Side-chain changes in a minibinder against threonyl-tRNA synthetase

The target was threonyl-tRNA synthetase from Methylobacteriaceae, possibly a single domain of it. All structures and binding effects described here were computed, and none were measured.

Target sequence: SMADREANITALFYFHGQPPASGPDTQQVVLEICRDEGLQQVIWVSRNFPEAELPARYEPIYQEGVRRHGEPVKDSRSEIVVWPGGHTLLAIRSVEGGRKRLIMIAIGDQYEKCSAAHEADVGHPATVHTSALLEATSP

Starting design: MATPAERVLADAILDIIESNGPEFGRLLIAFARRPMTDRQIEVVIEGMEERNLPIHREPIRELREILEERR

Computed backbone of the complex, before any changes:
């Protein structure tokens, strides 16, 4: 395949290996950066929560999305909400031990173009793609 | 005026900085130094100014310096 020294998408990962006891709810942040279009996707992944704790962690995030963007389209089967325009989504995902986690994704206007160019250049999708990330986990 | 897509990307960055503290802000600025466009940096600065929180004051200065270096 035709590979530049950098692909069309560069993903930068930030992990808290172990979240501080009194620190943020963040487990992972992924920044997906397109060579020509700049930053086009920000993915925030929470730490794992006991299911009983999840509503208290989810509700403020959901209500802020409503305040900023209005009512989302909800898919109760997948537990994904998507705000108007498709640039913001929030998902609940199951992890081991009956725990849950939250995933929030911000998507730029040029992400699909950049992702398609990346795939054309390297012969496979970027390592982290919005739909693959959400489909690889379950509600 | 920032488009909805530009605003949501900037807001995601700002929310993460506010939730994780100034250490994360410094790391994001370092990583964003080359990959972010001038326009994206400007929208982040605008958001920081609108939110007017102490955690953003130093990052605003640093981001403006990045823009000046690029001119």
């Amino acid at each position: 395949s035709m590979a530049d020294r950098e692909a069309n998408i560069t993903a930068l990962f930030y992990f808290h290996g172990q979240p501080p006891a009194s620190g943020p709810d963040t487990q992972q942040v992924v920044l997906e950066i397109c060579r020509d279009e700049g930053l086009q996707q920000v993915i925030w992944v929470s730490r794992n929560f006991p299911e009983a704790e999840l509503p208290a962690r989810y509700e403020p995030i959901y209500q802020e999305g409503v305040r900023r963007h209005g009512e989302p389209v909800k898919d109760s089967r997948s537990e994904i909400v998507v705000w108007p325009g498709g640039h913001t989504l929030l998902a609940i995902r199951s992890v081991e031990g009956g725990r849950k986690r939250l995933i929030m994704i911000a998507i730029g206007d040029q992400y699909e173009k950049c992702s398609a160019a990346h795939e054309a250049d390297v012969g496979h999708p970027a390592t982290v793609h919005t739909s693959a990330l959400l489909e690889a986990t379950s509600p | 005026m920032a488009t909805p897509a530009e605003r949501v990307l900037a807001d995601a960055i700002l929310d993460i900085i506010e939730s994780n503290g100034p250490e994360f802000g410094r790391l994001l600025i370092a990583f964003a130094r080359r990959p972010m466009t001038d326009r994206q940096i400007e929208v982040v600065i605008e958001g920081m100014e609108e939110r007017n929180l102490p955690i953003h004051r130093e990052p605003i200065r640093e981001l403006r310096e990045i823009l000046e270096e690029r001119r």

The 71-residue helical binder laid its first helix across the target's strands and neighbouring loops. Binder Leu9 packed against target Gln40, Gln41 and Ala106 through Gly108, while binder Ala12, Ile13 and Ile16 covered target Val42, Leu39, Val29 and Trp44. Binder Asp15 formed a salt bridge with target Arg68. The second helix, the following loop and the third helix added further contacts. Each trial altered the best design so far, called the parent sequence.

Trial 1. Binder aspartate 11 was changed to tyrosine and isoleucine 16 to phenylalanine, both in the first helix. Asp11 had grazed target Arg68, and Ile16 had packed on target Val29 and Trp44. Within the binder, these changes sharply decreased its predicted affinity for the target. No reliable pose emerged, and the parent sequence stayed. An aromatic ring may have crowded the site at 16, but the effects of the changes could not be separated.

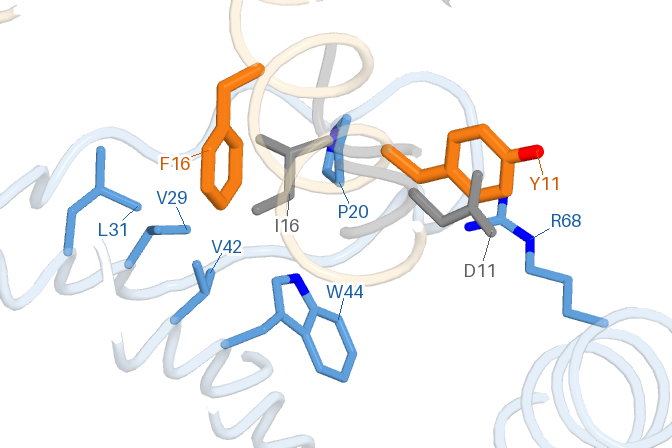
Isoleucine 16 to phenylalanine and aspartate 11 to tyrosine near target Val29, Trp44 and Arg68, with old side chains gray, new ones orange and target residues blue. Only one of the repeated predictions is pictured each time, with dashes for its possible hydrogen bonds; the text counts only contacts that most of the models share.

Trial 2. Binder alanine 5 went to lysine and isoleucine 16 to tyrosine. Ala5 had rested on target His87, Gly108 and Asp109, and Ile16 on Val29 and Trp44. The takeaway for this pair was that predicted binding deteriorated greatly. The binder could not be placed with confidence, and the changes were dropped. Lysine might have paired with Asp109, but either larger side chain could have obstructed the helix's approach.

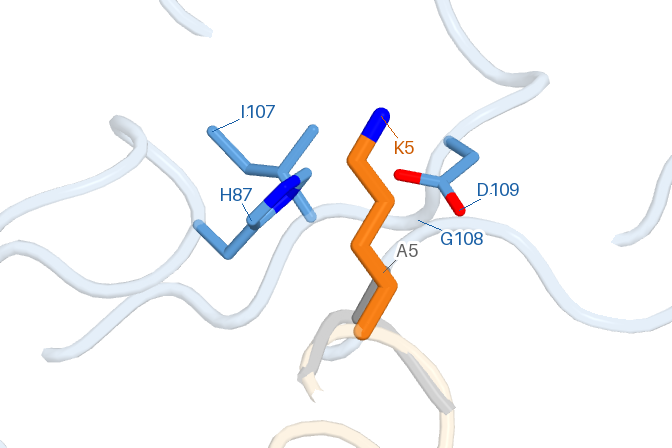
Alanine 5 to lysine, laid onto the earlier pose, beside target His87, Gly108 and Asp109.

Trial 3. In the first helix, valine 8 was changed to alanine and serine 19 to glutamate. Val8 had packed on target His87 and Ala106, while Ser19 had only brushed target Pro24. With these changes, the binder's modelled hold on the target tightened, and both entered the parent sequence. Glu19 packed on Pro24 and hydrogen-bonded to Thr26 and the backbone of Asp25 and Thr26, perhaps outweighing repulsion from Asp25. Ala8 kept only His87. Binder Thr3 gained a hydrogen bond to target Asp109, and Ala5 lost His87. Neither change was tested alone.

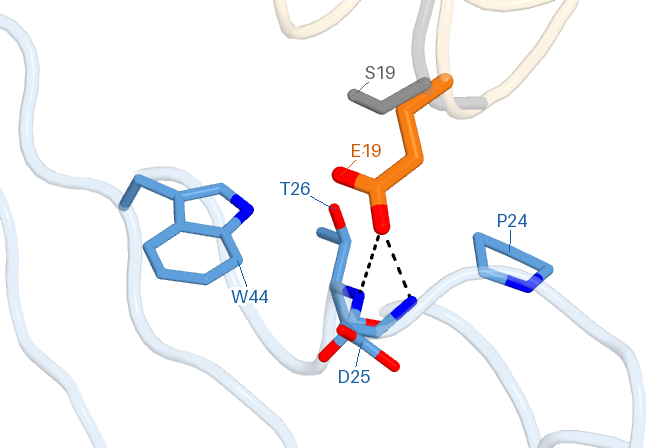
Serine 19 to glutamate beside target Pro24, Asp25, Thr26 and Trp44.

Trial 4. Binder asparagine 20, which had packed against and hydrogen-bonded to target Thr26, was changed to histidine. Relative to the parent sequence, the computed affinity was lowered, and Asn20 stayed. His20 packed on and hydrogen-bonded to target Tyr14, His16 and Thr26. These richer contacts did not explain the decline.

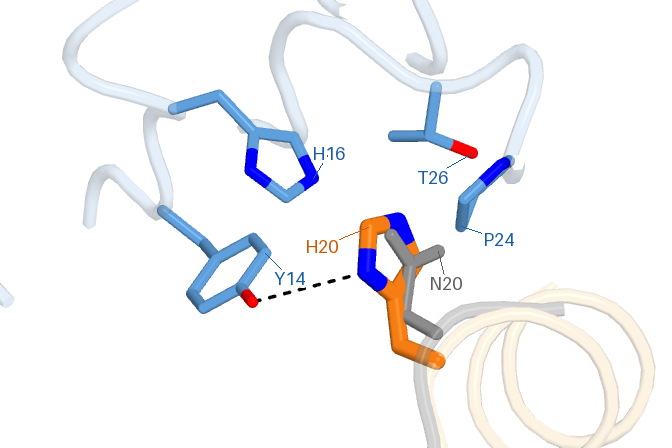
Asparagine 20 to histidine among target Tyr14, His16 and Thr26.

Trial 5. Binder aspartate 11 went to leucine, and phenylalanine 31, in the second helix, to methionine. Asp11 had lain against target Arg68, and Phe31 against target Leu12 and Leu31. The pair greatly decreased the binder's expected affinity. It yielded no dependable pose and was discarded. Losing a negative charge beside Arg68 could have mattered, as could exchanging a rigid ring for a flexible chain.

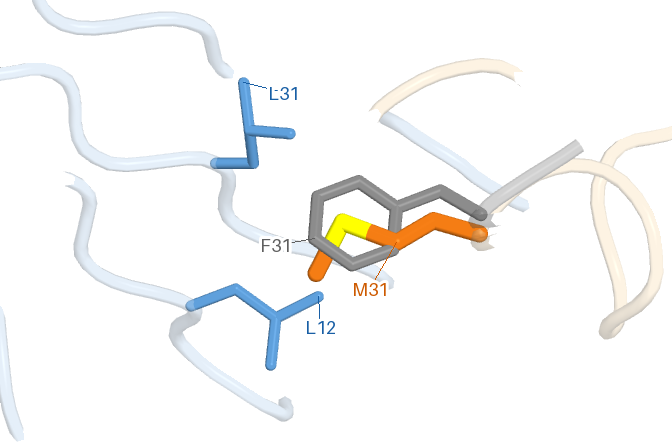
Phenylalanine 31 to methionine, laid onto the earlier pose, near target Leu12 and Leu31.

Trial 6. Binder phenylalanine 24 was changed to tyrosine and glutamine 40 to glutamate. Phe24, in the second helix, had packed on target Tyr14 and Val29. Gln40, in the third, had touched target Leu39 and hydrogen-bonded to its backbone. The upshot was a steep deterioration in predicted binding. The pose became uncertain, and neither change was kept. Glutamate lacks glutamine's amide hydrogen-bond donor, and tyrosine brings a hydroxyl to a largely nonpolar contact, so either could have been responsible.

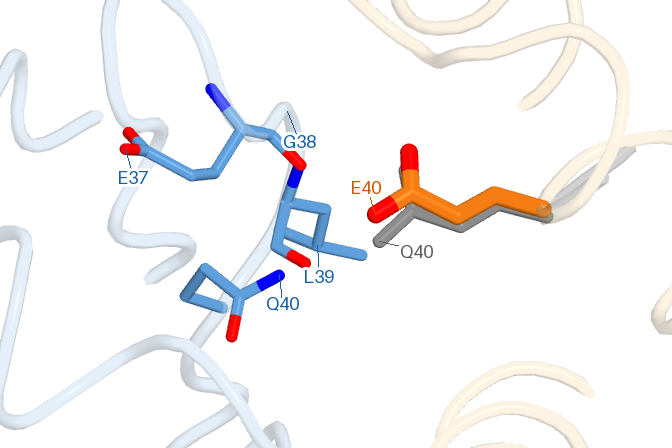
Binder glutamine 40 to glutamate, laid onto the earlier pose, near target Glu37, Gly38 and Leu39.

Trial 7. Binder alanine 5, which sat against target Gly108 and Asp109, was changed to glutamate. With this change, the modelled hold loosened drastically. No credible placement was found, and the parent sequence stood. A long side chain probably had too little room against this loop, consistent with the earlier lysine variant, and repulsion from Asp109 may have added to the cost.

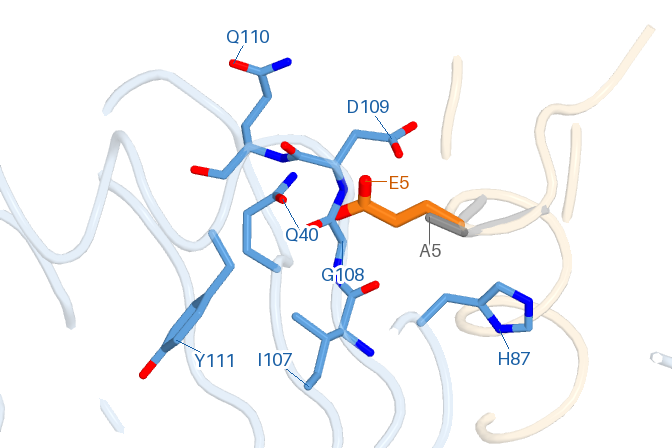
Alanine 5 to glutamate, laid onto the earlier pose, beside target His87, Gly108 and Asp109.

Trial 8. Binder leucine 9 went to tryptophan and glutamine 40 to histidine. Leu9 had nestled against target Gln40, Gln41, Ala106, Ile107 and Gly108, while binder Gln40 had bonded to the backbone of target Leu39. Against the parent sequence, predicted affinity was much lower. The variant had no well-defined pose and was set aside. Tryptophan may have overfilled the site, or histidine may have missed the backbone bond.

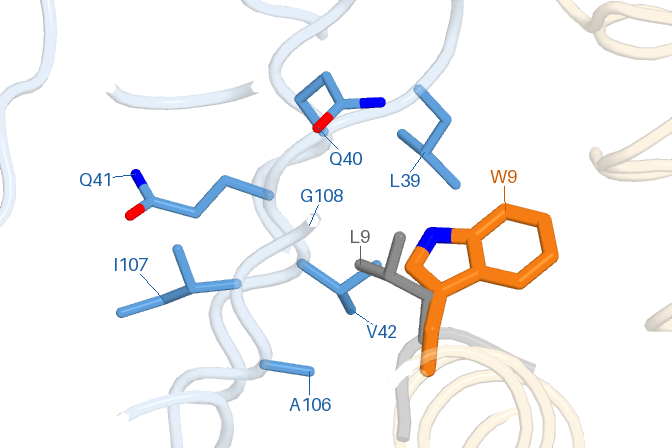
Leucine 9 to tryptophan, laid onto the earlier pose, among target Gln40, Gln41, Ala106 and Ile107.

Trial 9. Binder leucine 9 was changed to phenylalanine and phenylalanine 24 to histidine. Leu9 had occupied the site by target Gln41 and Ile107, and Phe24 had covered target Tyr14 and Val29. These changes decreased the computed affinity by a wide margin. Without a trustworthy pose, they were not carried forward. A flat ring at 9 may have fitted poorly, and the more polar histidine may have weakened packing at 24.

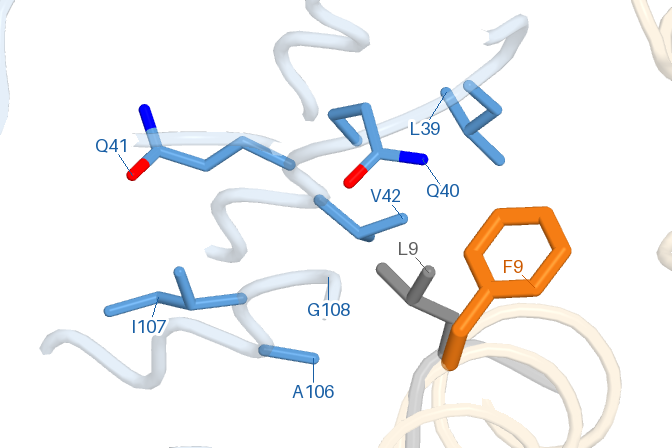
Leucine 9 to phenylalanine, laid onto the earlier pose, among target Gln40, Gln41, Ala106 and Ile107.

Trial 10. Binder alanine 8 went to histidine, and leucine 27, in the second helix, to isoleucine. They had packed on target His87 and Tyr14, respectively. The takeaway was that expected binding deteriorated, so the parent sequence remained. His8 packed on target His69, His87 and Thr88, hydrogen-bonding to His69 and Thr88. Ile27 kept Tyr14, and binder Ile13 gained target Val42. The contacts did not account for the loss, although bulk at 8 or isoleucine's weaker helix preference might have.

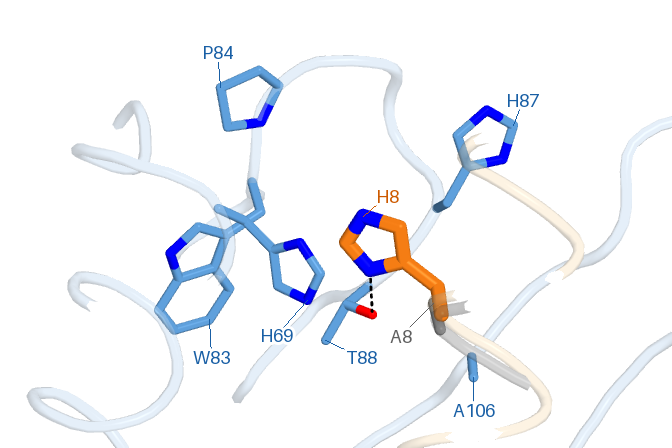
Alanine 8 to histidine among target His69, His87 and Thr88.

Trial 11. Binder alanine 5 was changed to glycine and phenylalanine 31 to leucine. Ala5 had touched target Gly108 and Asp109, and Phe31 target Leu12 and Leu31. With this pair, the predicted hold tightened, and the variant became the parent sequence. The Gly5 backbone hydrogen-bonded to Asp109, while binder Leu31 kept target Leu31 but lost Leu12. Removing the methyl at 5 may have let the helix approach the loop, though the gain belonged to the pair.

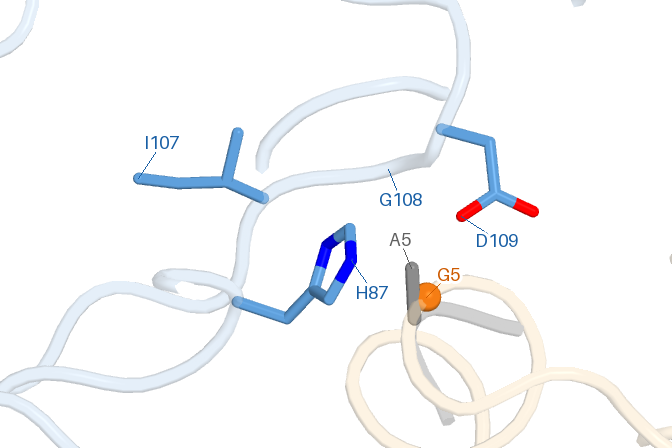
Alanine 5 to glycine beside target His87, Gly108 and Asp109.

Trial 12. Binder aspartate 11 went to tryptophan, and glutamate 23, in the second helix, to leucine. Asp11 had packed on target Arg68, and Glu23 had hydrogen-bonded to target Tyr14. Relative to the parent sequence, modelled affinity was lowered, and both changes were left behind. Trp11 packed on Arg68 and His69, but Leu23 scarcely reached Tyr14, and binder Asn20 lost a hydrogen bond to target His16. The added packing apparently did not repay the lost polar interactions.

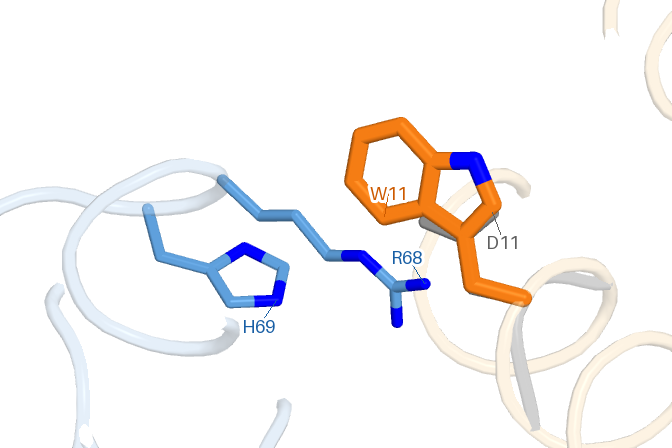
Aspartate 11 to tryptophan beside target Arg68 and His69.

Trial 13. Binder proline 4 was changed to alanine and alanine 8 to tyrosine. Pro4 had skimmed target His87, and Ala8 had packed on it. The changes decreased the binder's predicted affinity and were not retained. Ala4 still only skimmed His87. Tyr8 packed on target His69, His87 and Thr88 and hydrogen-bonded to His69 and the Pro84 backbone. Again, added contacts from a ring at 8 accompanied a decline, hinting at crowding, although losing proline could also have contributed.

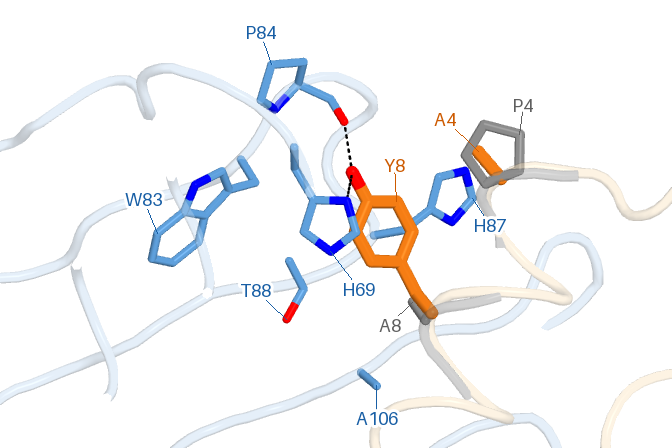
Alanine 8 to tyrosine and proline 4 to alanine near target His69, Pro84, His87 and Thr88.

Trial 14. Binder alanine 8, resting on target His87, was changed to serine. The upshot was that computed binding held roughly steady, and Ala8 stayed. Ser8 kept the packing and hydrogen-bonded to the His87 backbone and to Thr88, while binder Phe24 lost target Tyr14. A small polar residue seemed to fit, with its new bonds perhaps only offsetting the cost of shedding water.

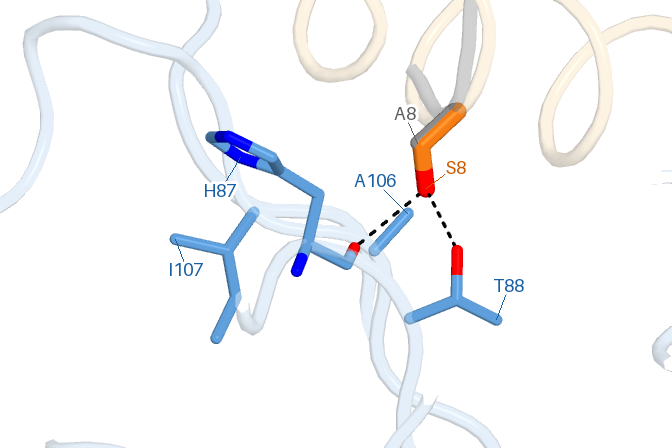
Alanine 8 to serine beside target His87, Thr88 and Ala106.

Trial 15. Binder leucine 9, packed against target Gln40, Gln41 and Ala106 through Gly108, was changed to histidine. With this change, the expected hold loosened severely. No convincing pose remained, and Leu9 was kept. Taken with the tryptophan and phenylalanine variants, this isolated change suggested that the site suited a branched aliphatic side chain better than a ring.

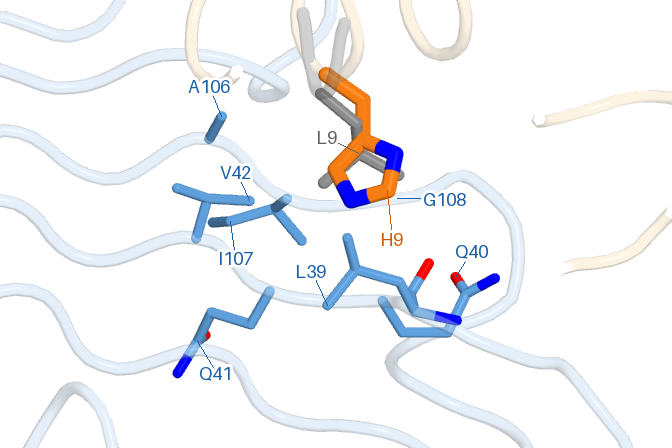
Leucine 9 to histidine, laid onto the earlier pose, among target Gln40, Gln41, Ala106 and Ile107.

Trial 16. Binder proline 35, in the loop after the second helix, was changed to glycine. It had packed on target Ile33. Relative to the parent sequence, predicted affinity was raised substantially, and the change was adopted. Gly35 gave up Ile33 and formed a backbone-to-backbone hydrogen bond with target Leu39. Glycine offers the backbone NH that proline lacks, and its flexibility probably helped the loop meet the target.

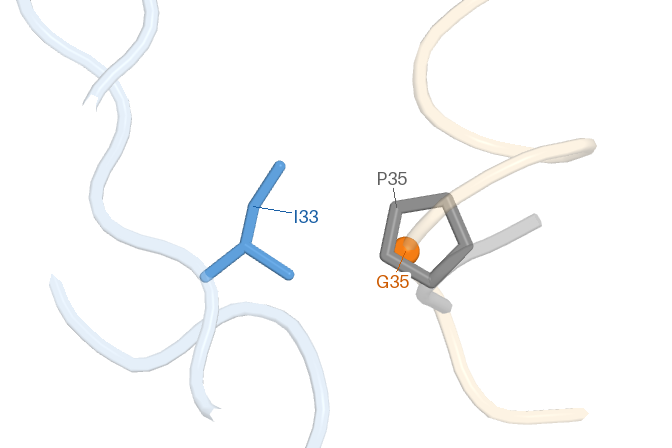
Proline 35 to glycine beside target Ile33.

The best design overall came from trial 16 and carried Gly5, Ala8, Glu19, Leu31 and Gly35. It had a confidently modelled interface and was predicted to bind far better than the starting design.

Final design: MATPGERALADAILDIIEENGPEFGRLLIALARRGMTDRQIEVVIEGMEERNLPIHREPIRELREILEERR

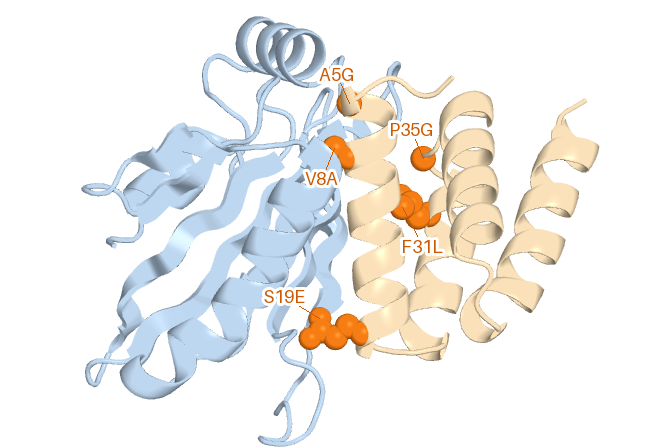
The final complex, with the target pale blue, the binder pale orange and side chains that differ from the start as orange spheres.

The predictions favored a closely fitting first helix with a nonpolar core: binder Leu9 against target Gln40, Gln41 and Ala106 through Gly108, Ala12 on Val42, Ile13 on Leu39, and Ile16 on Val29 and Trp44. They favored small residues nearby, with glycine at 5 by target Asp109 and alanine or serine at 8 by His87. Around this core, the best design placed binder Asp11 and Asp15 by target Arg68, and Glu19 and Asn20 by the loop containing Thr26. Binder Phe24 and Leu31 supplied further nonpolar packing, while Gly35 and Gln40 bonded to the backbone of target Leu39.

The predictions disfavored glutamate at 5, histidine at 9 or 20, and proline rather than glycine at 35. Evidence from paired changes also argued, less firmly, against lysine at 5, rings at 8, 9 or 16, and replacing Asp11, Phe24 or Gln40. Overall, they favored close fit and backbone hydrogen bonds over larger side chains that merely touched more of the target.